The target is a DUF386 domain-containing protein from Paenibacillus: MILGDIRNLDQEKHLYPSAVRRGLEYIMLHQLEDAPPGKYELESEEMFAIVQEYTTMPICGQQYESHYSYIDIQYLVSGMERIGWKRYDESLKISVNRLCEDDIQFYEDGFSLSETDKLSGKESWQREGSDLIMEPGLFAVFFPTDLHRPCGHVHRESRIRKIVIKIHRSLFMI

The starting binder is a 113-residue nanobody (VHH): DVQLQASGGGSVQAGGSLRLSCVASQNLSRLLSMGWYRQVPGSQRERVALIVGRSKIYAGSVEGRFTISRDNAKNSIYLQMNNLKPEDSAVYYCRANSYGFYWGQGTQVTVSS

A model of the two together, with the target as the first chain:
Amino acid sequence: MILGDIRNLDQEKHLYPSAVRRGLEYIMLHQLEDAPPGKYELESEEMFAIVQEYTTMPICGQQYESHYSYIDIQYLVSGMERIGWKRYDESLKISVNRLCEDDIQFYEDGFSLSETDKLSGKESWQREGSDLIMEPGLFAVFFPTDLHRPCGHVHRESRIRKIVIKIHRSLFMI
Amino acid sequence: DVQLQASGGGSVQAGGSLRLSCVASQNLSRLLSMGWYRQVPGSQRERVALIVGRSKIYAGSVEGRFTISRDNAKNSIYLQMNNLKPEDSAVYYCRANSYGFYWGQGTQVTVSS
């Protein structure tokens, strides 16, 4: 996972994978901040943008998700959003697997725990993750091992405008 | 909220120069970006120039002729417009991005051939 600020892109761009740098640059070059909600092709089928607008909601009851074929850049244009982040773990309970159809997998809030694990309180620490407080100009890069839970409000509900850059994993090949 | 006051429009002949100014009600360091847009009647607003951090981005039609600049001490951005063409005639708007988009009032630029 990468957390960055678009205002520092000129100074930091050489530290990012080339596909991530290009995706971030396309936000400004293609004026995606002003684009209507929808899908926009950037580099054929391997890189495209989704411009989204929605109102944030309480994060409770939202599930973590991951992708396999595409890496996400989530860039906040306006408003405030809380995005949960959690590392992948093999013991995580999969609630929905749509990787073949939609390149998305959802996870339940708990692990598959033994009775011994529940008695020891292991369940509580394995629910721990980090929250990213997204402000305009911040971006987060989520790789396949980065579980994320978007759409949460920070203090109160916020109308947000967000750009998600989808980058096919083949663009990261050596 | 961010309030923006744009000024410096006017009439010039082709080949002339103008300098637009936009004063913000807040420190420019608290803004994500600032830029200049223009609109001719019957068309959508188009972005002319943008400042994001240290990056400056121009529309292809004005690159090499227009220069966007920032003065943090005056809370101002400028658009220096050189070698003006009749096609540059439009209402020019400044915009700030923060937790939302904020627009200044327009200033008319008219370039006669």

The site combines a loop and helix around target I6, R7, D10 and Q11, a mostly helical stretch from M28 to D34, and strands and loops around V77 to M80 and E135 to G137. Numbering runs sequentially along each chain, without an antibody scheme. All structures and binding outcomes here are computed predictions, with no measurements behind them.

In the starting model, binder L32 in CDR1 rests against target R7, P136 and G137. In CDR2, V52 contacts target I6, R7 and M28, I57 also meets M28, and R54 forms a salt bridge with target D10 while lying against Q11. From the framework, Y37 hydrogen bonds to target D34, and R47 bonds to the backbone of target M28 and touches Q31. In CDR3, R95 pairs with target D34, and F101 sits against target E33 and V77. Binder Y99 lies across target M80, E135 and P136, with a hydrogen bond to E135 and a backbone-to-backbone bond with G79.

Trial 1 is R54N, in the binder's CDR2, and the change decreases its predicted affinity for the target. Asparagine is shorter than arginine and neutral, so it cannot keep the salt bridge to target D10. The variant has no reliable pose, however, so it is unclear whether the cost comes from removing arginine or introducing asparagine. The starting design remains the running best.

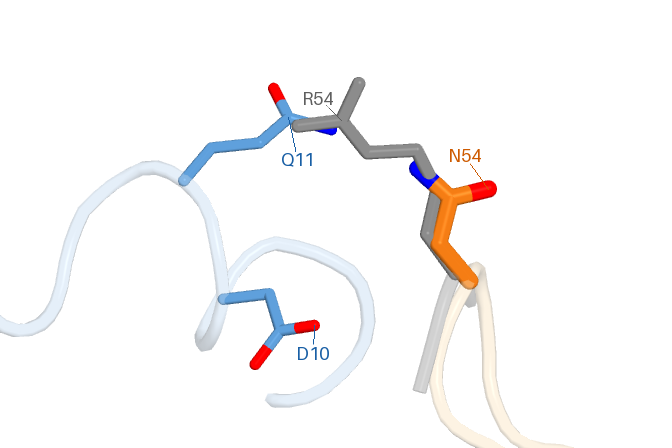
R54N beside target D10 and Q11, with the old side chain gray, the new one orange and target residues blue. The close-ups each come from a single predicted structure, whose polar contacts are dashed; only those that persist from model to model count as bonds in the text.

In trial 2, I57S sharply lowers predicted binding. Isoleucine gives target M28 a hydrophobic partner, and a small, polar serine probably leaves that methionine poorly covered. This is an inference from the old contact, since the variant cannot be placed with confidence.

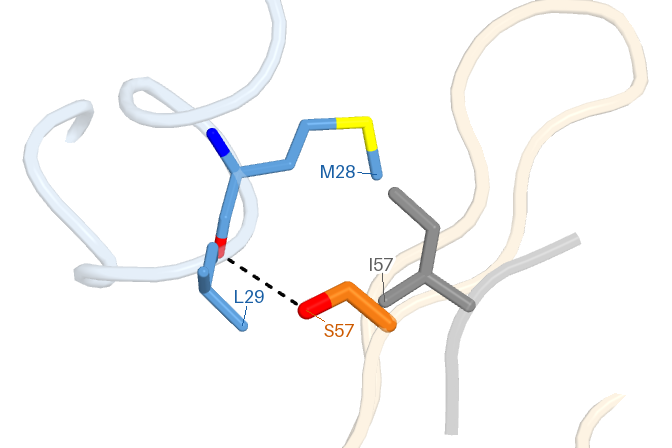
I57S, shown with target M28 and L29.

Trial 3 is I57Y, and its predicted affinity improves over the running best. Where isoleucine meets target M28, tyrosine reaches both M28 and L29, although binder Y99 loses its contact with target M80. A broad aromatic ring plausibly covers this hydrophobic patch of helix more fully. I57Y is carried forward.

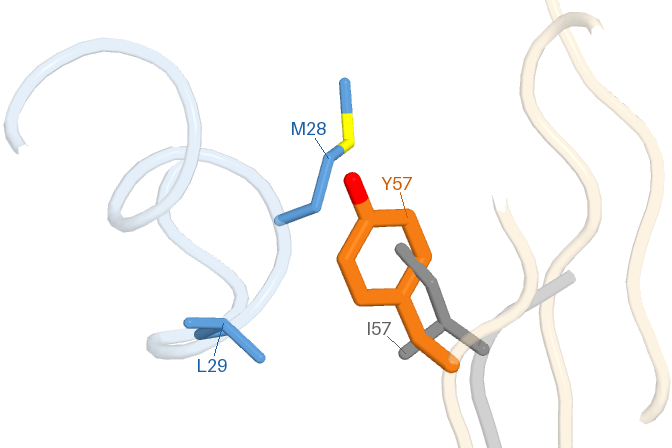
I57Y, shown with target M28 and L29.

Trial 4, N97Q in CDR3, is predicted to be affinity-enhancing. Asparagine only grazes target E33 and V77, whereas glutamine hydrogen bonds to the V77 backbone. The extra methylene seems to bring the same amide group within bonding distance.

Other contacts shift too. Binder R47 gains a salt bridge with target E33 and binder Y37 settles against target D34, while packing is lost between binder V52 and target M28 and between binder R54 and target D10. N97Q joins I57Y in the running best.

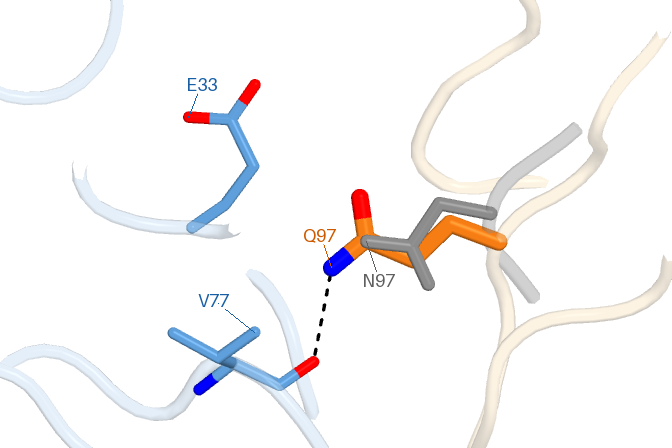
N97Q near target E33 and V77.

With S55H in place for trial 5, the binder is expected to underperform the running best. This CDR2 serine hardly reaches target D10, while histidine lies against it. Nearby, binder V52 trades its contact with target R7 for one with M28. The ring may nudge the loop into a less favorable position, so added contact need not mean a better fit.

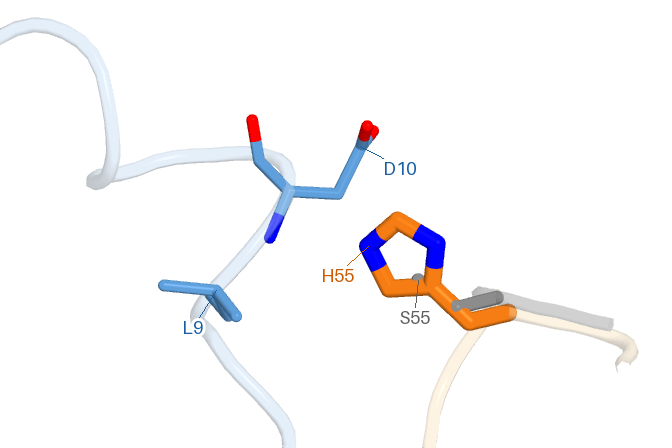
S55H beside target L9 and D10.

Trial 6 combines V52A and F101D, and predicted affinity stands far below that of the running best. Beforehand, binder V52 contacts target R7 and binder F101 contacts target V77; afterward, there is no dependable pose. Alanine trims away hydrophobic surface, and aspartate replaces a ring with a negative charge near a valine and the acidic target E33. Either could hurt, and this trial cannot separate them.

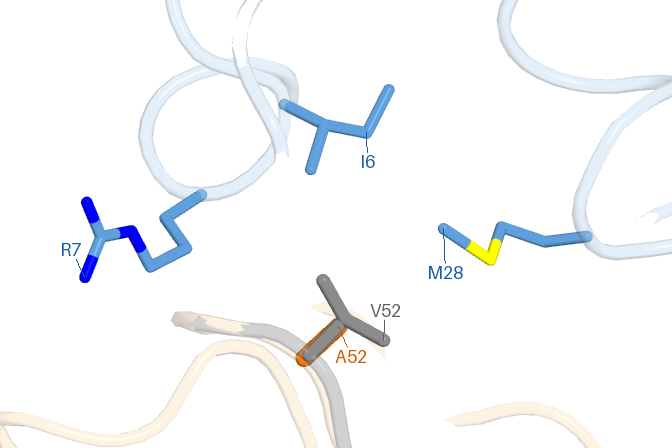
V52A with target I6, R7 and M28.

Trial 7 makes the L32F change in CDR1, which greatly decreases the binder's computed affinity. Phenylalanine keeps leucine's contacts with target R7 and P136 but loses G137, and the backbone hydrogen bond between binder S29 and target R7 disappears. A likely reading is that the rigid ring is too bulky to sit where leucine does and disturbs the surrounding loop.

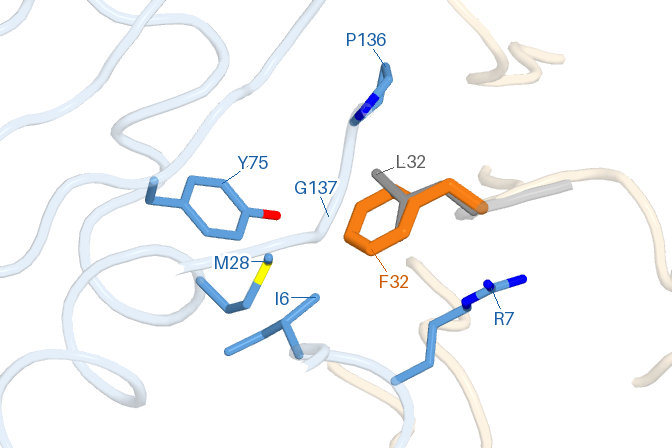
L32F among target I6, R7, M28, Y75, P136 and G137.

In trial 8, R95F lowers predicted binding by a wide margin. The CDR3 arginine forms a salt bridge with target D34, and phenylalanine offers that carboxylate neither a positive charge nor a hydrogen bond donor. Losing the pairing is a reasonable explanation, though the variant's placement is too uncertain to check it.

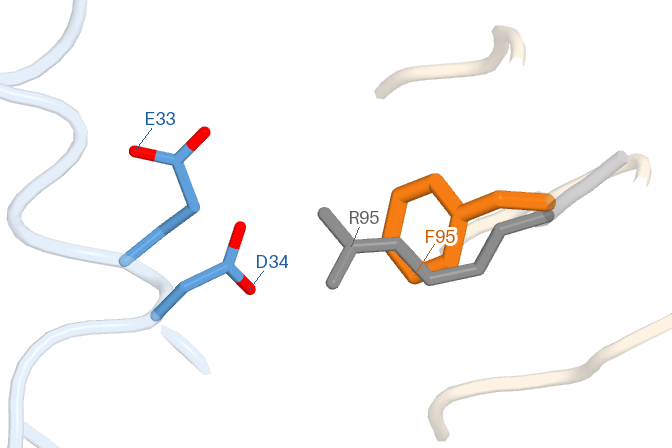
R95F laid onto the earlier design's pose, with target E33 and D34.

Trial 9 is G53D, with modelled affinity diminished versus the running best. The CDR2 glycine only brushes target R7. Aspartate makes fuller contact, which looks attractive given their opposite charges, but no salt bridge appears, and binder R54 loses its own bridge to target D10. The loop may depend on glycine's small size or backbone freedom.

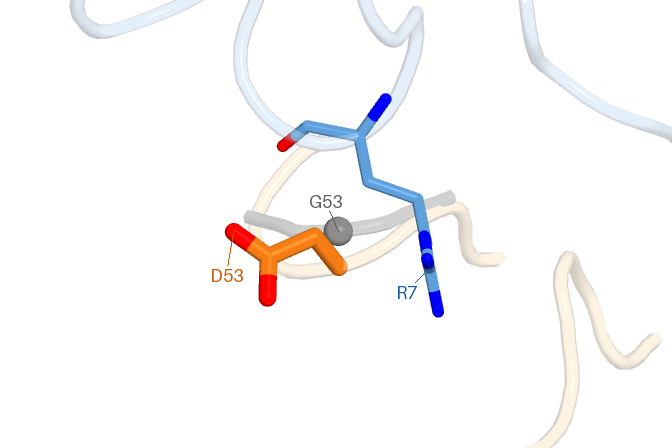
G53D next to target R7.

Trial 10, S55T, comes out as affinity-preserving in the prediction. Threonine, like serine, stays at the fringe of target D10, and binder V52 regains contact with target M28. Set beside the histidine result, this suggests that position 55 accommodates a small hydroxyl side chain more easily than a ring. The mutation is not kept.

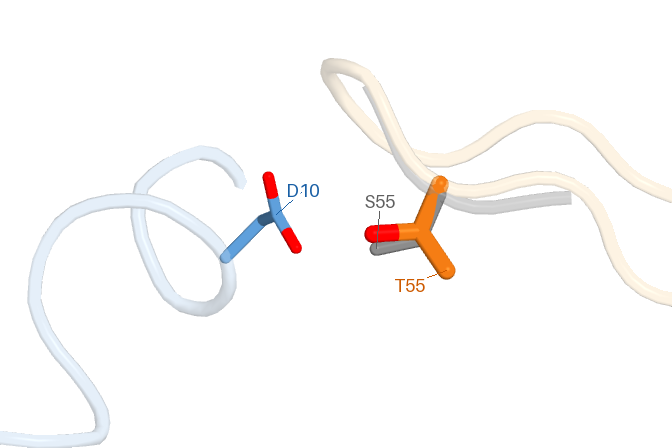
S55T next to target D10.

With L31G in trial 11, the modelled binder appears to fall short of the running best. Neither residue makes much contact with target R7. The backbone hydrogen bond to R7 moves from binder S29 to R30, however, and binder R54 loses its salt bridge with target D10. Leucine may be helping to hold CDR1 in shape, a job that flexible glycine would do poorly.

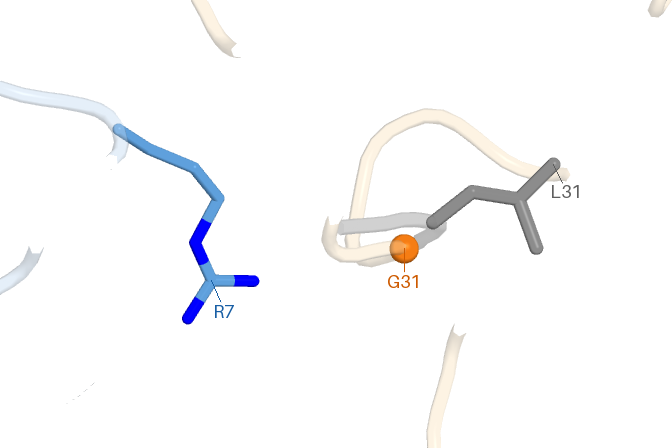
L31G near target R7.

Trial 12 pairs L32F with Y57I, and expected affinity falls well below that of the running best. Binder L32 contacts target R7, P136 and G137, and binder Y57 covers target M28 and L29, but the variant yields no trustworthy pose for comparison. The result agrees with the single mutations: phenylalanine at 32 is unfavorable alone, and isoleucine at 57 undoes the gain from trial 3.

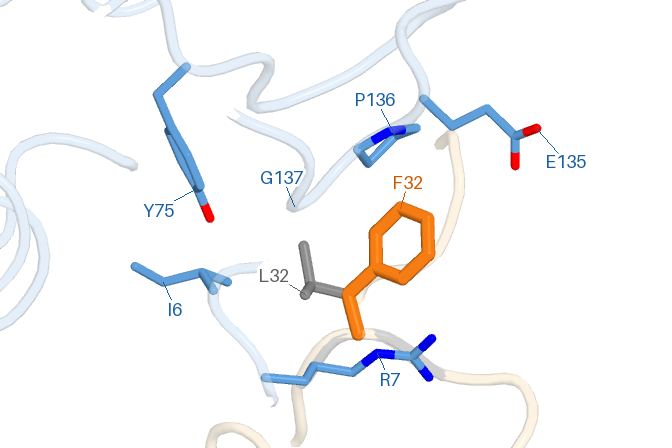
L32F laid onto the earlier design's pose, with target I6, R7, Y75, E135, P136 and G137.

In trial 13, the G53W change decreases the binder's predicted affinity. Tryptophan lies against target R7, which glycine scarcely reaches, while binder R54 loses both its salt bridge to target D10 and its contact with Q11. Aspartate and tryptophan have little in common, so their shared outcome points toward a preference for glycine itself.

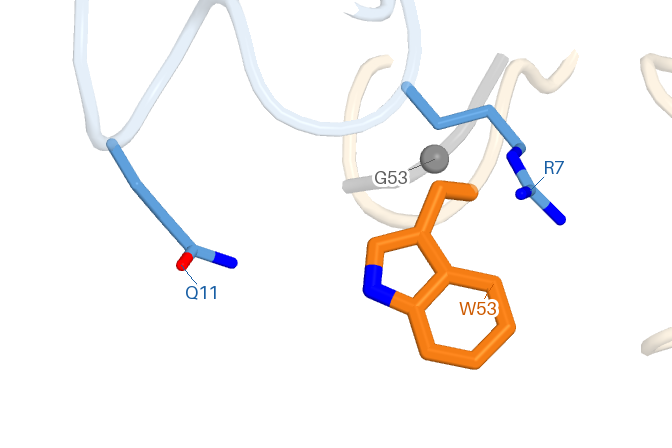
G53W with target R7 and Q11.

Trial 14 brings L32M and R95Y, which together steeply lower computed binding. No convincing pose shows what becomes of leucine's contacts with target R7, P136 and G137. Tyrosine cannot replace arginine's salt bridge to target D34, which echoes trial 8, but methionine is not tested alone and its share of the loss is unknown.

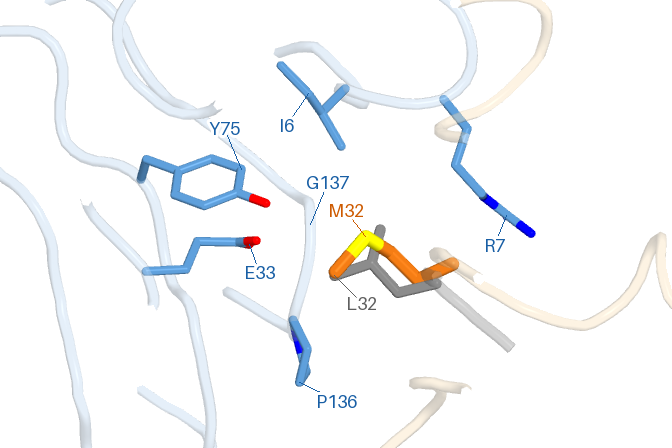
L32M among target I6, R7, E33, Y75, P136 and G137.

Trial 15 is R54G, and predicted affinity is retained from the running best. Glycine gives up the salt bridge to target D10 and the contact with Q11, leaving just a light touch on R7. That bridge therefore looks dispensable here, and its loss alone is a poor explanation for trials 9, 11 and 13. The contacts do not explain why glycine is tolerated when asparagine, in the starting design, is not. The running best keeps R54.

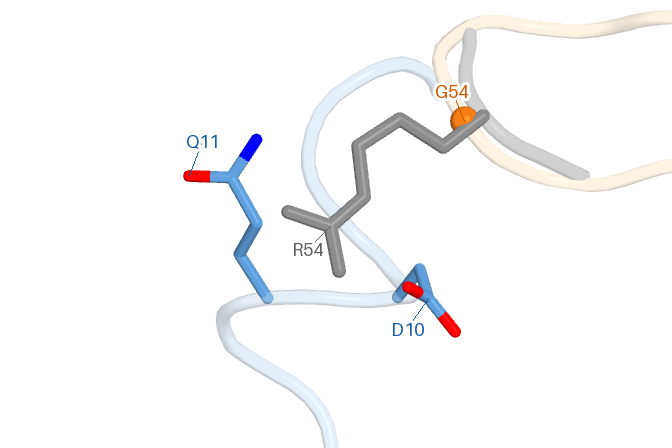
R54G beside target D10 and Q11.

Trial 16, carrying R30S and L32V in CDR1, is computed to be affinity-enhancing. Binder R30 has no stable target contact, and serine there just brushes target R7. Valine at 32 keeps target P136 and G137 but lets go of R7. Elsewhere, binder L50, R54 and F101 gain packing against target M28, D10 and E33 respectively, while binder V52 loses target R7.

A smaller residue at 32 may let the nanobody seat more closely, or removing a positive charge near target R7 may ease repulsion. Neither mutation is isolated, so the credit belongs to the pair, and both are carried forward.

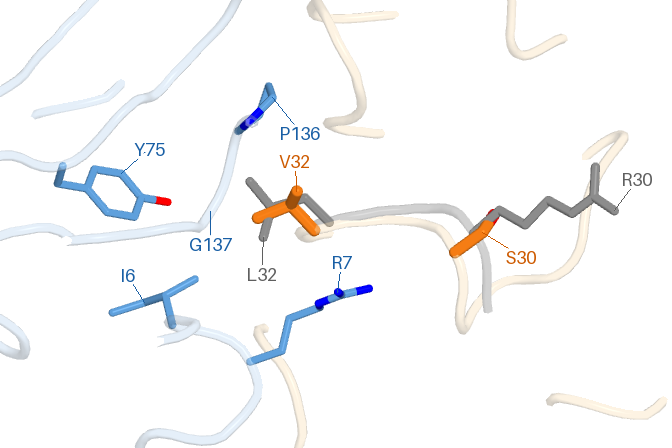
R30S and L32V with target I6, R7, Y75, P136 and G137.

With L31I in place for trial 17, the binder is predicted to match the running best. Isoleucine, like leucine, only skims target R7. Binder Q97 gains a hydrogen bond to target Y75 with no evident benefit. Either branched hydrophobic residue seems able to support CDR1, and L31 stays.

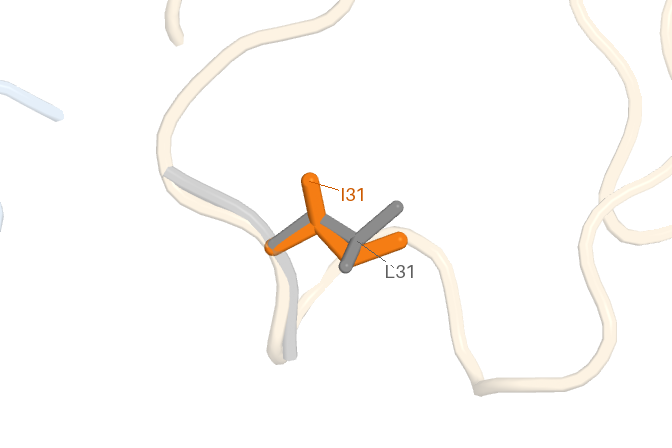
Close-up of L31I, with no target residue near enough to be drawn.

The overall best is the trial 16 design, which carries R30S, L32V, I57Y and N97Q. It has a confidently modelled interface and is predicted to bind far better than the start.

Its sequence is: DVQLQASGGGSVQAGGSLRLSCVASQNLSSLVSMGWYRQVPGSQRERVALIVGRSKYYAGSVEGRFTISRDNAKNSIYLQMNNLKPEDSAVYYCRAQSYGFYWGQGTQVTVSS

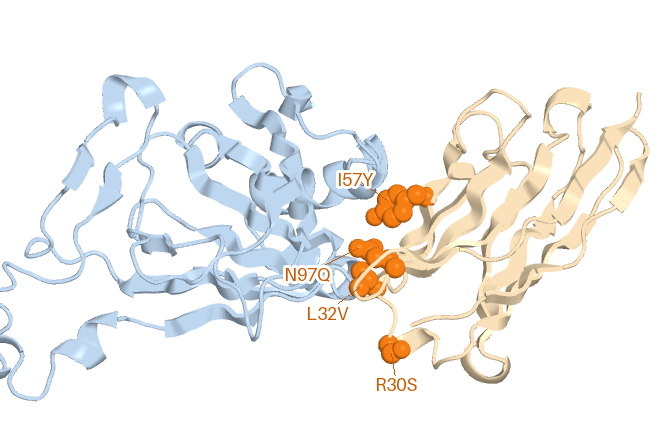
The whole final complex, with the target pale blue, the binder pale orange and side chains that differ from the start as orange spheres.

For this target, the predictions favor an aromatic residue at binder position 57 to cover target M28 and L29, glutamine at 97 to reach the backbone of target V77, and arginine at 95 to pair with target D34. They also favor a compact aliphatic residue at 32 against target P136 and G137, with the best result coming from valine alongside serine at 30.

Around these, the final model has framework Y37 and R47 engaging the acidic target D34 and E33, and binder L50 and V52 supplying hydrophobic contact to target M28 and I6. Binder S29 makes a backbone hydrogen bond with target R7. Binder Y99 bonds to target G79 and E135 while covering M80 and P136, and binder F101 rests on target E33 and V77. None of these binder positions is mutated alone, so their individual importance is less certain.

At the edges of the binder's interface, the predictions favor glycine at 53, serine or threonine at 55, and leucine or isoleucine at 31, while 54 accepts arginine or glycine. They argue against asparagine at 54, histidine at 55, glycine at 31 and aspartate or tryptophan at 53. The largest predicted penalties come from serine at 57, phenylalanine at 32, an aromatic in place of R95, and V52A combined with F101D.